# Editing a minibinder against GldH

The target was the gliding motility lipoprotein GldH from Bacteroidota.

Target sequence: MRSLLTACVILLLFACDTSRVYDKNVQIKNAEWLYDEPLSFSITIQDTTDSYNMFINVRHSDMYAYNNLLMQMQTVFPDNTIQNDNIEVVLSEKGGEWTGNCIDNVCYNSVLIRSAFTFPEPGNYTFILSQNMRINPITEIMDVGVKIEKFDF

Starting binder: DEREVNRLEQALIRLIKEAAKEAGIPGPFHFNPDVPIDDDERERLRRIADQLERAGLRELAALVRFYARDGVLDEYLEEVLRRR

Predicted complex (target, then binder):
Amino acid sequence: MRSLLTACVILLLFACDTSRVYDKNVQIKNAEWLYDEPLSFSITIQDTTDSYNMFINVRHSDMYAYNNLLMQMQTVFPDNTIQNDNIEVVLSEKGGEWTGNCIDNVCYNSVLIRSAFTFPEPGNYTFILSQNMRINPITEIMDVGVKIEKFDF
Amino acid sequence: DEREVNRLEQALIRLIKEAAKEAGIPGPFHFNPDVPIDDDERERLRRIADQLERAGLRELAALVRFYARDGVLDEYLEEVLRRR
């Protein structure tokens, strides 16, 4: 009887891993994002058969100067190989309106950057984001984050 | 010092955007150094500068006209900071 209860508890722990959603945001010190202050986001992946969507989260003041935010993302795979990607987030529309959801002079964006992908192997993944504007520092970027959620269908 | 110029430039862009909103002059304005200003944007920026000058904000109007002409603010702001 005790061995069956122990086995059931172990099985329940493994079942929790299959529903995981990652959503982490990092506050930018003084809302000033410098080139030499990259942001790190780590996730552990167990299931390589599920599909996922990846979003970049941006929380910015309505006083942000530019129409876009350019970033570089470095992905560190479980085997320590590295992939670099350039990312553009469009923060204002053609008419000058912010693309995000704005409340009390603060705008929030969650922008899909990769859809319906699988992780190639189990283990730890690290995403490292750096601002890649031609201006350093940039001001009025308050938080930057990564959201990864399961893609069904 | 370069960081201070960059912070000041971003603050000035905010003032220009506020002036445009009060004037009812539509954006967007391309303050991104990788996107050249087109003729329609230059005309809108000149209208903002005219309104600022009429309001007695002559130095700010001059900055906006400089930006409308050249598409960069950093050289002018460096001169302004040197004088303080």

Every structure and outcome here was computed by a prediction model, and none was measured at the bench.

## Round 1

The binder's first edits were V to L at position 5, H to N at 30 and D to E at 40. Predicted affinity rose, and this became the current lead. In the binder's loop, H30 had only grazed target N67, whereas N30 nestled against target N67 and W98 and hydrogen-bonded to S92 and the G96 backbone. A compact amide plausibly suited this polar niche. The longer E40 reached target K94, while L5 made no lasting contact. Elsewhere, binder K21 engaged target D62 and N105.

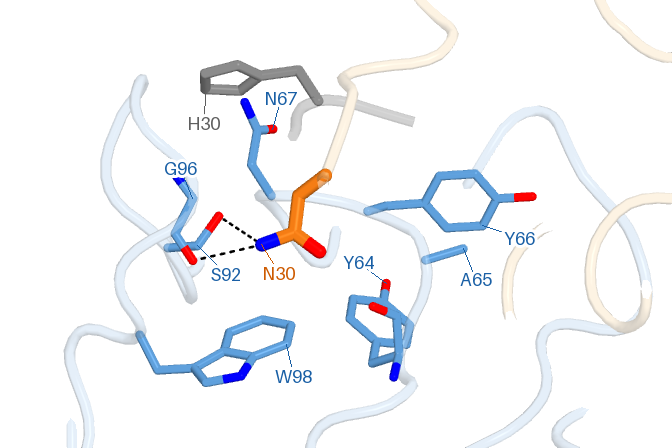
H to N at 30 near target N67, S92, G96 and W98, with the old binder overlaid on the new pose (old side chain gray, new orange, target blue). Each close-up shows one of several predicted models, with close polar atoms joined by dashes; the text follows the consensus of the predictions, so the two can differ.

## Round 2

Changing K to E at position 21, N to G at 30 and E to D at 40 sent predicted affinity sharply down. The model could not place the variant reliably, so any explanation rested on the lead's contacts. E21 would put an acid beside target D62, G30 had no side chain for hydrogen bonding, and D40 probably fell short of target K94.

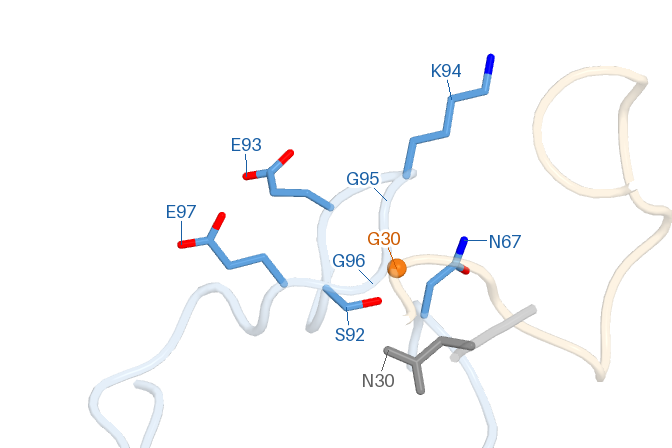
N to G at 30, overlaid on the earlier pose near target N67, S92 and G96.

## Round 3

K to N at position 17, E to D at 18 and K to E at 21 were predicted to be severely damaging. No dependable pose emerged. Binder K17 and E18 had lain against target M63, with K17 also bonding to the Y64 backbone, and shorter side chains might not span that gap. The charge reversal facing target D62 was again a suspect.

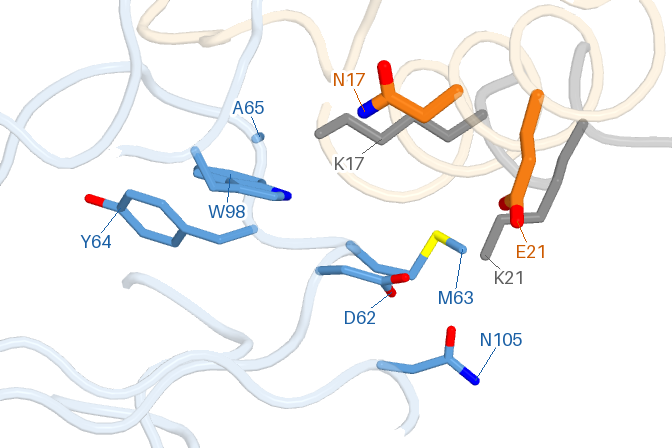
K to N at 17 and K to E at 21, overlaid on the earlier pose near target D62, M63, Y64 and N105.

## Round 4

With E to I at position 9, E to R at 18 and F to M at 31, the binder underperformed in silico. F31 had rested on target Y66 and made backbone hydrogen bonds with A65 and N67. M31 merely brushed Y66, and its neighbor N30 lost target S92 and W98, suggesting that flexible methionine seated the loop less well. I9 lost a faint contact with target Y66, and R18 drew back from target M63.

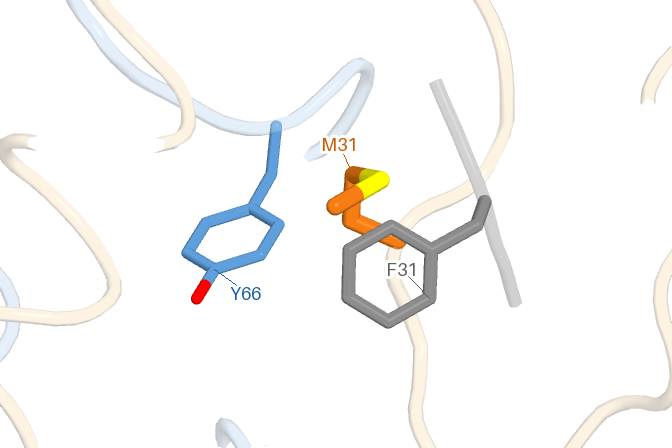
F to M at 31 beside target Y66, with the old binder overlaid on the new pose.

## Round 5

Predicted affinity was lower after R to E at position 3, D to L at 34 and R to D at 44. E3 kept target P137 and bonded to N136, but gave up arginine's contact with target L34 and salt bridge to D36. Binder L34 traded a salt bridge with target R134 for packing on L70, and D44 lost a glancing contact with target G95. The new contacts apparently did not repay the lost charge pairs.

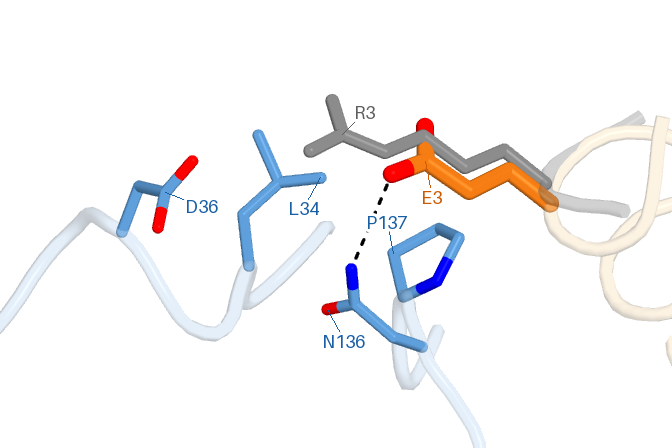
R to E at 3 near target L34, D36, N136 and P137.

## Round 6

N to L at position 6, R to N at 7 and N to I at 30 cut predicted affinity steeply. The binder's placement became uncertain. In the lead, N6 had bonded to the target N136 backbone, R7 had paired with target E32, and N30 had bonded to target S92 and G96. Leucine and isoleucine side chains cannot hydrogen-bond, and N7 lacked arginine's charge and reach.

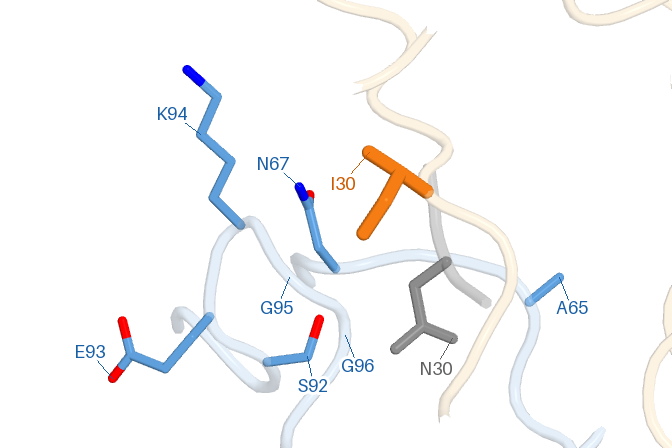
N to I at 30, overlaid on the earlier pose near target N67, S92 and G96.

## Round 7

A variant with E to Q at position 2, R to Y at 3 and Q to E at 10 badly underperformed in silico. It yielded no trustworthy pose. Binder Q10 had hydrogen-bonded to target T139 and the backbone of P137 and T139. Glutamate has a similar shape but cannot donate to backbone carbonyls, making it a likely contributor. Y3 also forfeited the charge facing target D36, while E2 had been peripheral.

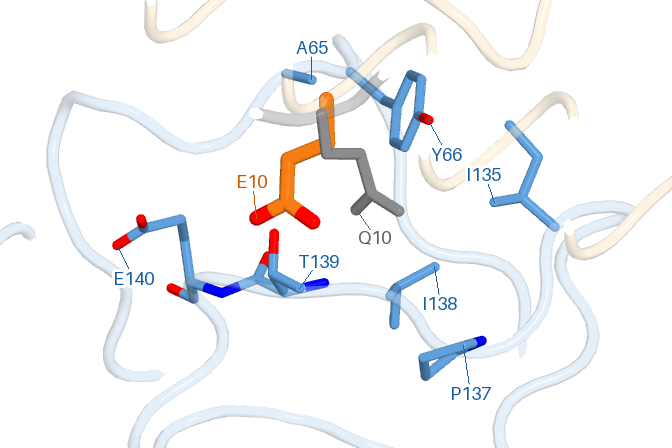
Q to E at 10, overlaid on the earlier pose near target Y66, P137, I138 and T139.

## Round 8

A lone edit, R to K at position 14, lowered predicted affinity. Like arginine, K14 lay on target M63 and paired with E140, but binder K21 and P33 lost hydrogen bonds to target N105 and R134. Charge alone seemed insufficient, perhaps because arginine's broad head group held the helix in a better position.

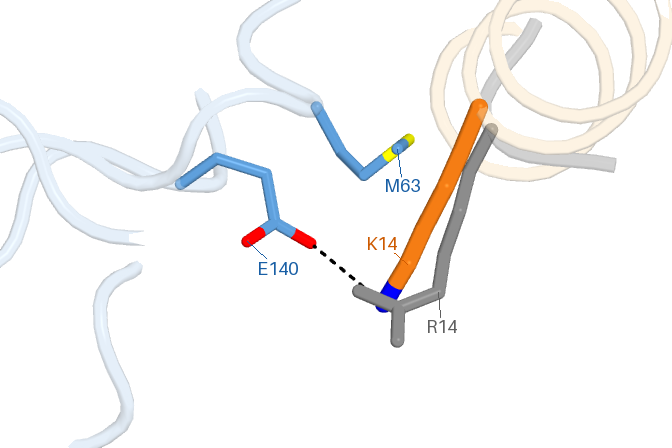
R to K at 14 beside target M63 and E140.

## Round 9

R to A at position 7, F to H at 31 and D to Q at 34 brought a large fall in predicted affinity. A7 and Q34 lost their hold on the target, including the salt bridges to E32 and R134. The more polar H31 only skimmed target A65, Y66 and N67. Helix and loop contacts weakened together, so blame could not be apportioned.

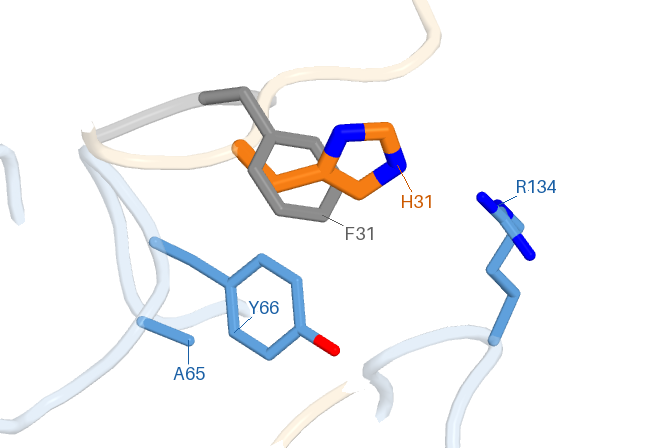
F to H at 31 near target A65, Y66 and R134.

## Round 10

E to I at position 18, F to L at 31 and E to M at 40 were predicted to be tolerated, with little change, and the current lead stayed. I18 still lay on target M63. L31 preserved both the packing on target Y66 and the backbone bonds, suggesting that a well-fitting hydrophobe could replace the ring. M40 dropped the salt bridge to target K94 without evident net cost.

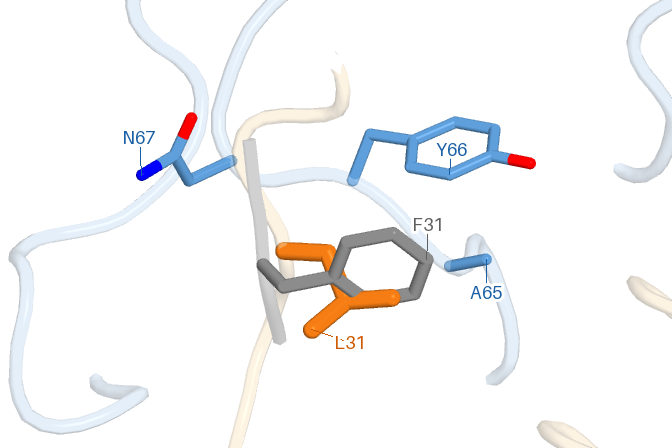
F to L at 31 beside target A65, Y66 and N67.

## Round 11

Predicted affinity plunged with N to K at position 6, E to R at 9 and E to Y at 18. The model settled on no reliable arrangement. Long, charged K6 may have fitted poorly where asparagine had tucked against target I135 and N136. R9 and Y18 also added bulk near target Y66 and M63, respectively.

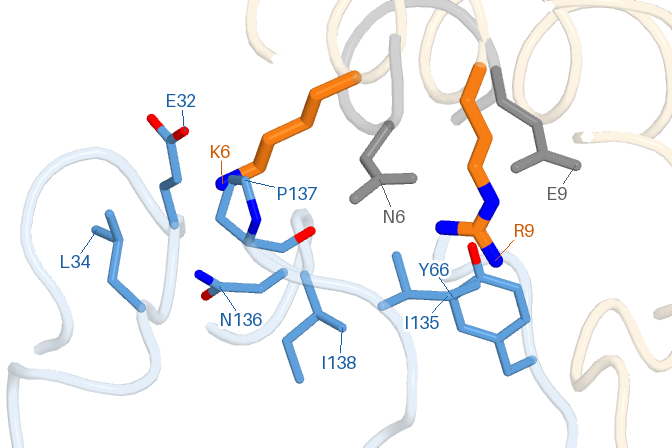
N to K at 6 and E to R at 9, overlaid on the earlier pose near target Y66, I135 and N136.

## Round 12

With N to D at position 6, I to V at 16 and L to A at 81, the variant outperformed the current lead in silico and replaced it. D6 retained the contact with target I135 and the bond to the N136 backbone, while V16 and A81 stayed off the interface. Binder E9 gained a hydrogen bond to target Y66 and R44 settled on target G95, though R3 lost its bridge to target D36. These mixed shifts singled out no edit.

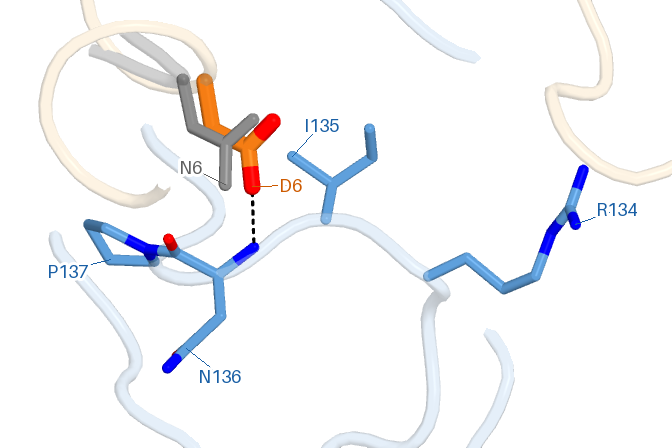
N to D at 6 beside target I135 and N136.

## Round 13

D to N at position 6, K to T at 21 and P to N at 33 were predicted to be damaging. N6 regained its earlier packing on target N136. Short, neutral T21 lost target D62 and N105, and N33 kept target Y66 and M133 but lost I135 and the backbone bond to R134. Proline's rigid, nonpolar ring may have suited that hydrophobic patch better.

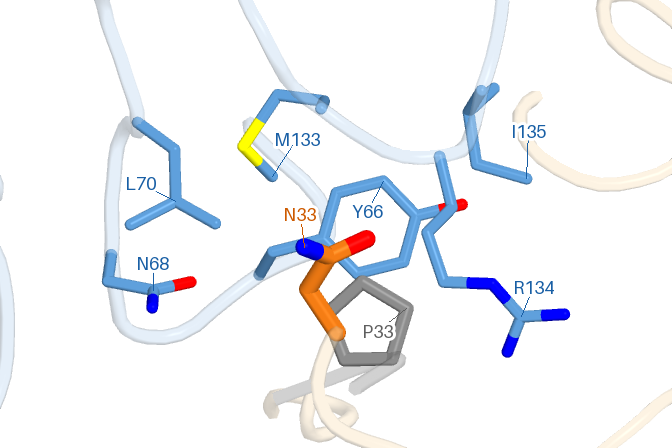
P to N at 33 near target Y66, M133, R134 and I135.

## Round 14

On its own, E to R at position 9 gave lower predicted affinity. Glutamate had hydrogen-bonded to target Y66, which arginine scarcely reached. Binder R3 recovered target D36, but F31 slipped off target Y66 and D38 lost a salt bridge to target K94. An acceptor for the tyrosine hydroxyl seemed the better match.

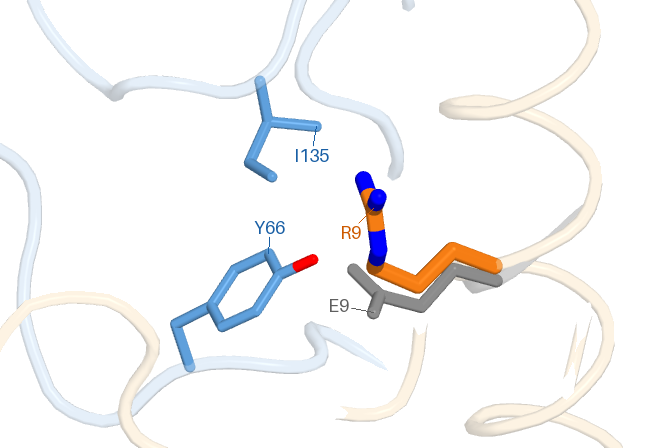
E to R at 9 near target Y66 and I135.

## Round 15

I to Y at position 13, R to F at 14 and R to D at 44 were predicted to do heavy damage. No credible pose remained. Y13 may have crowded the spot where isoleucine met target A65, and F14 could not pair with target E140. D44 would also shorten the side chain that had reached target G95.

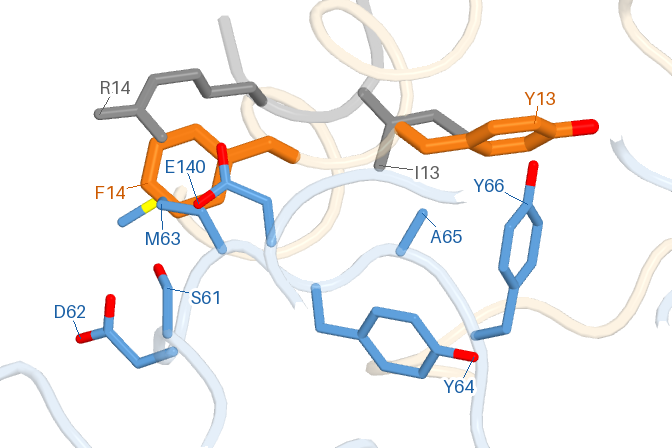
I to Y at 13 and R to F at 14, overlaid on the earlier pose near target M63, A65 and E140.

## Round 16

Predicted affinity was higher with E to R at position 18, A to L at 23 and A to E at 62, and all were carried forward. R18 touched target M63 more lightly than glutamate had, and binder L23 and E62 made no lasting target contact. Binder R14 gained a bond to target T139 and packing on E140, while E9 lost its bond to target Y66. R18 had also appeared in round 4's setback, so the benefit may have been indirect.

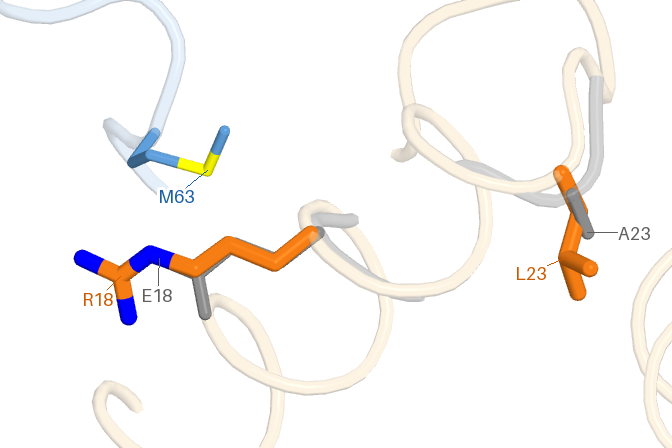
E to R at 18 and A to L at 23, shown with target M63.

## Round 17

R to K at position 3, I to Q at 13 and E to K at 40 left predicted affinity far lower. K3 kept the packing on target L34 and P137, and Q13 kept target A65 while adding a hydrogen bond to Y66. Position 40 had no persistent contact before or after. The contacts did not explain the drop.

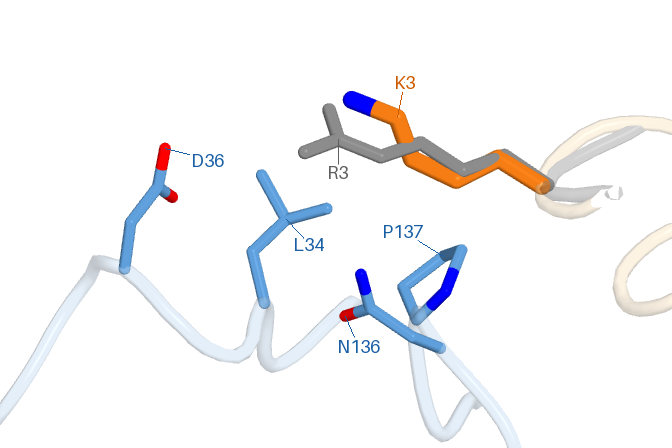
R to K at 3 near target L34, D36 and P137.

## Round 18

The single edit L to F at position 63 was predicted to be advantageous and gave a new lead. Neither side chain, on the binder's third helix, held a target contact. Yet binder E9 regained its bond to target Y66, N30 formed a backbone bond with target G95, and F31 packed on that glycine. The larger ring may have adjusted the binder's own packing and repositioned its loop.

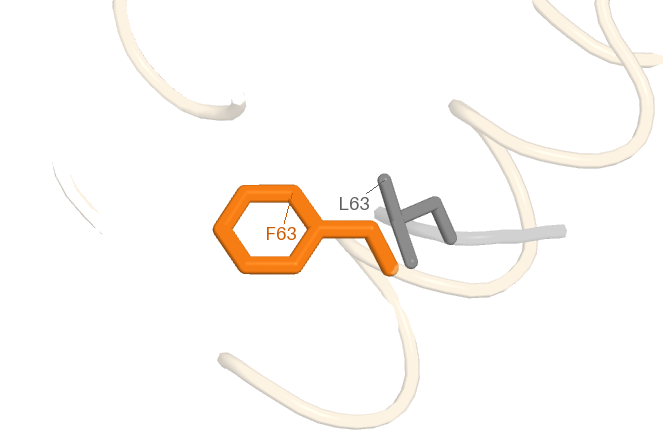
L to F at 63, with no target residue close enough to show.

## Round 19

After D to F at position 6, N to Q at 32 and D to E at 38, predicted affinity fell a long way. F6 lay on target I135 and N136 but lost the backbone hydrogen bond. Q32 remained marginal near target N67 and N68, and E38 made no lasting contact. Binder N30 also lost its bonds to target G95 and G96, suggesting a displaced loop.

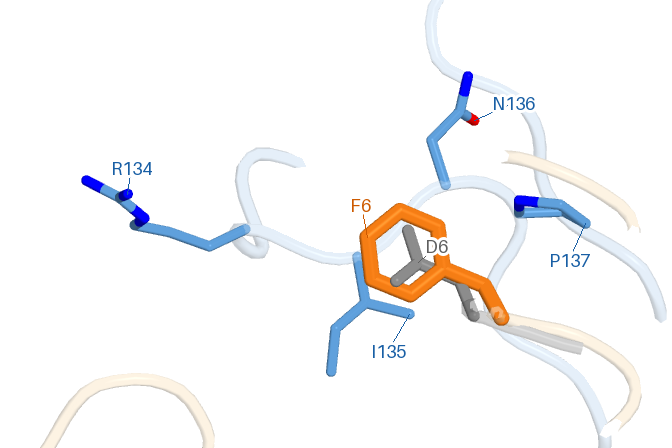
D to F at 6 beside target I135 and N136.

## The final design

The best design came from round 18 and carried the edits of rounds 1, 12, 16 and 18. It far outperformed the start in silico, and its interface was confidently modelled.

Final binder: DERELDRLEQALIRLVKRAAKELGIPGPFNFNPDVPIDDEERERLRRIADQLERAGLRELAEFVRFYARDGVLDEYLEEVARRR

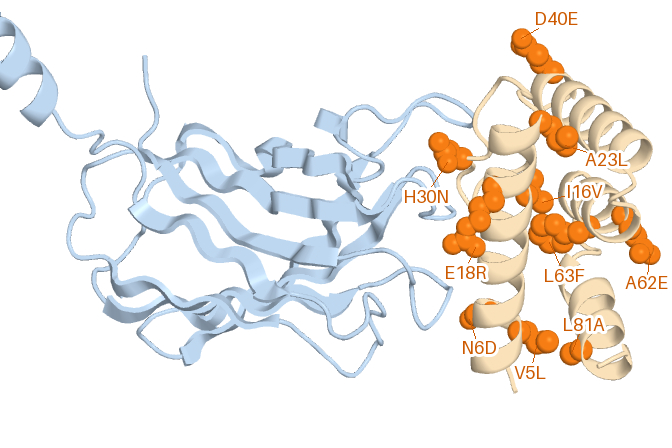
The final complex, with the target pale blue, the binder pale orange and side chains that differ from the start as orange spheres.

## What the predictions favor against GldH

The binder's first helix and the following loop carried most of the interface. On the helix, the predictions favor a small polar residue, D or N, at 6 for the target N136 backbone, and Q10 for target P137 and T139. They favor R7, R14 and K21 opposite target E32, E140 and D62, with E9 for target Y66, I13 on target A65 and K17 reaching the target Y64 backbone. Position 18 accepted E, I or R.

In the loop, they favor compact, polar N30 by target N67, G95 and G96, a hydrophobic F or L at 31, P33 on target Y66, M133 and I135, and D34 opposite target R134. The second helix added E41 and R44 against target K94 and G95, and F63 helped from outside the interface.

The predictions argue against large side chains at 6, arginine at 9, lysine at 14, acid at 10 or 21, and loss of the amide at 30. Only the cases at 9 and 14 were tested alone, so the rest remain inferences from combined edits.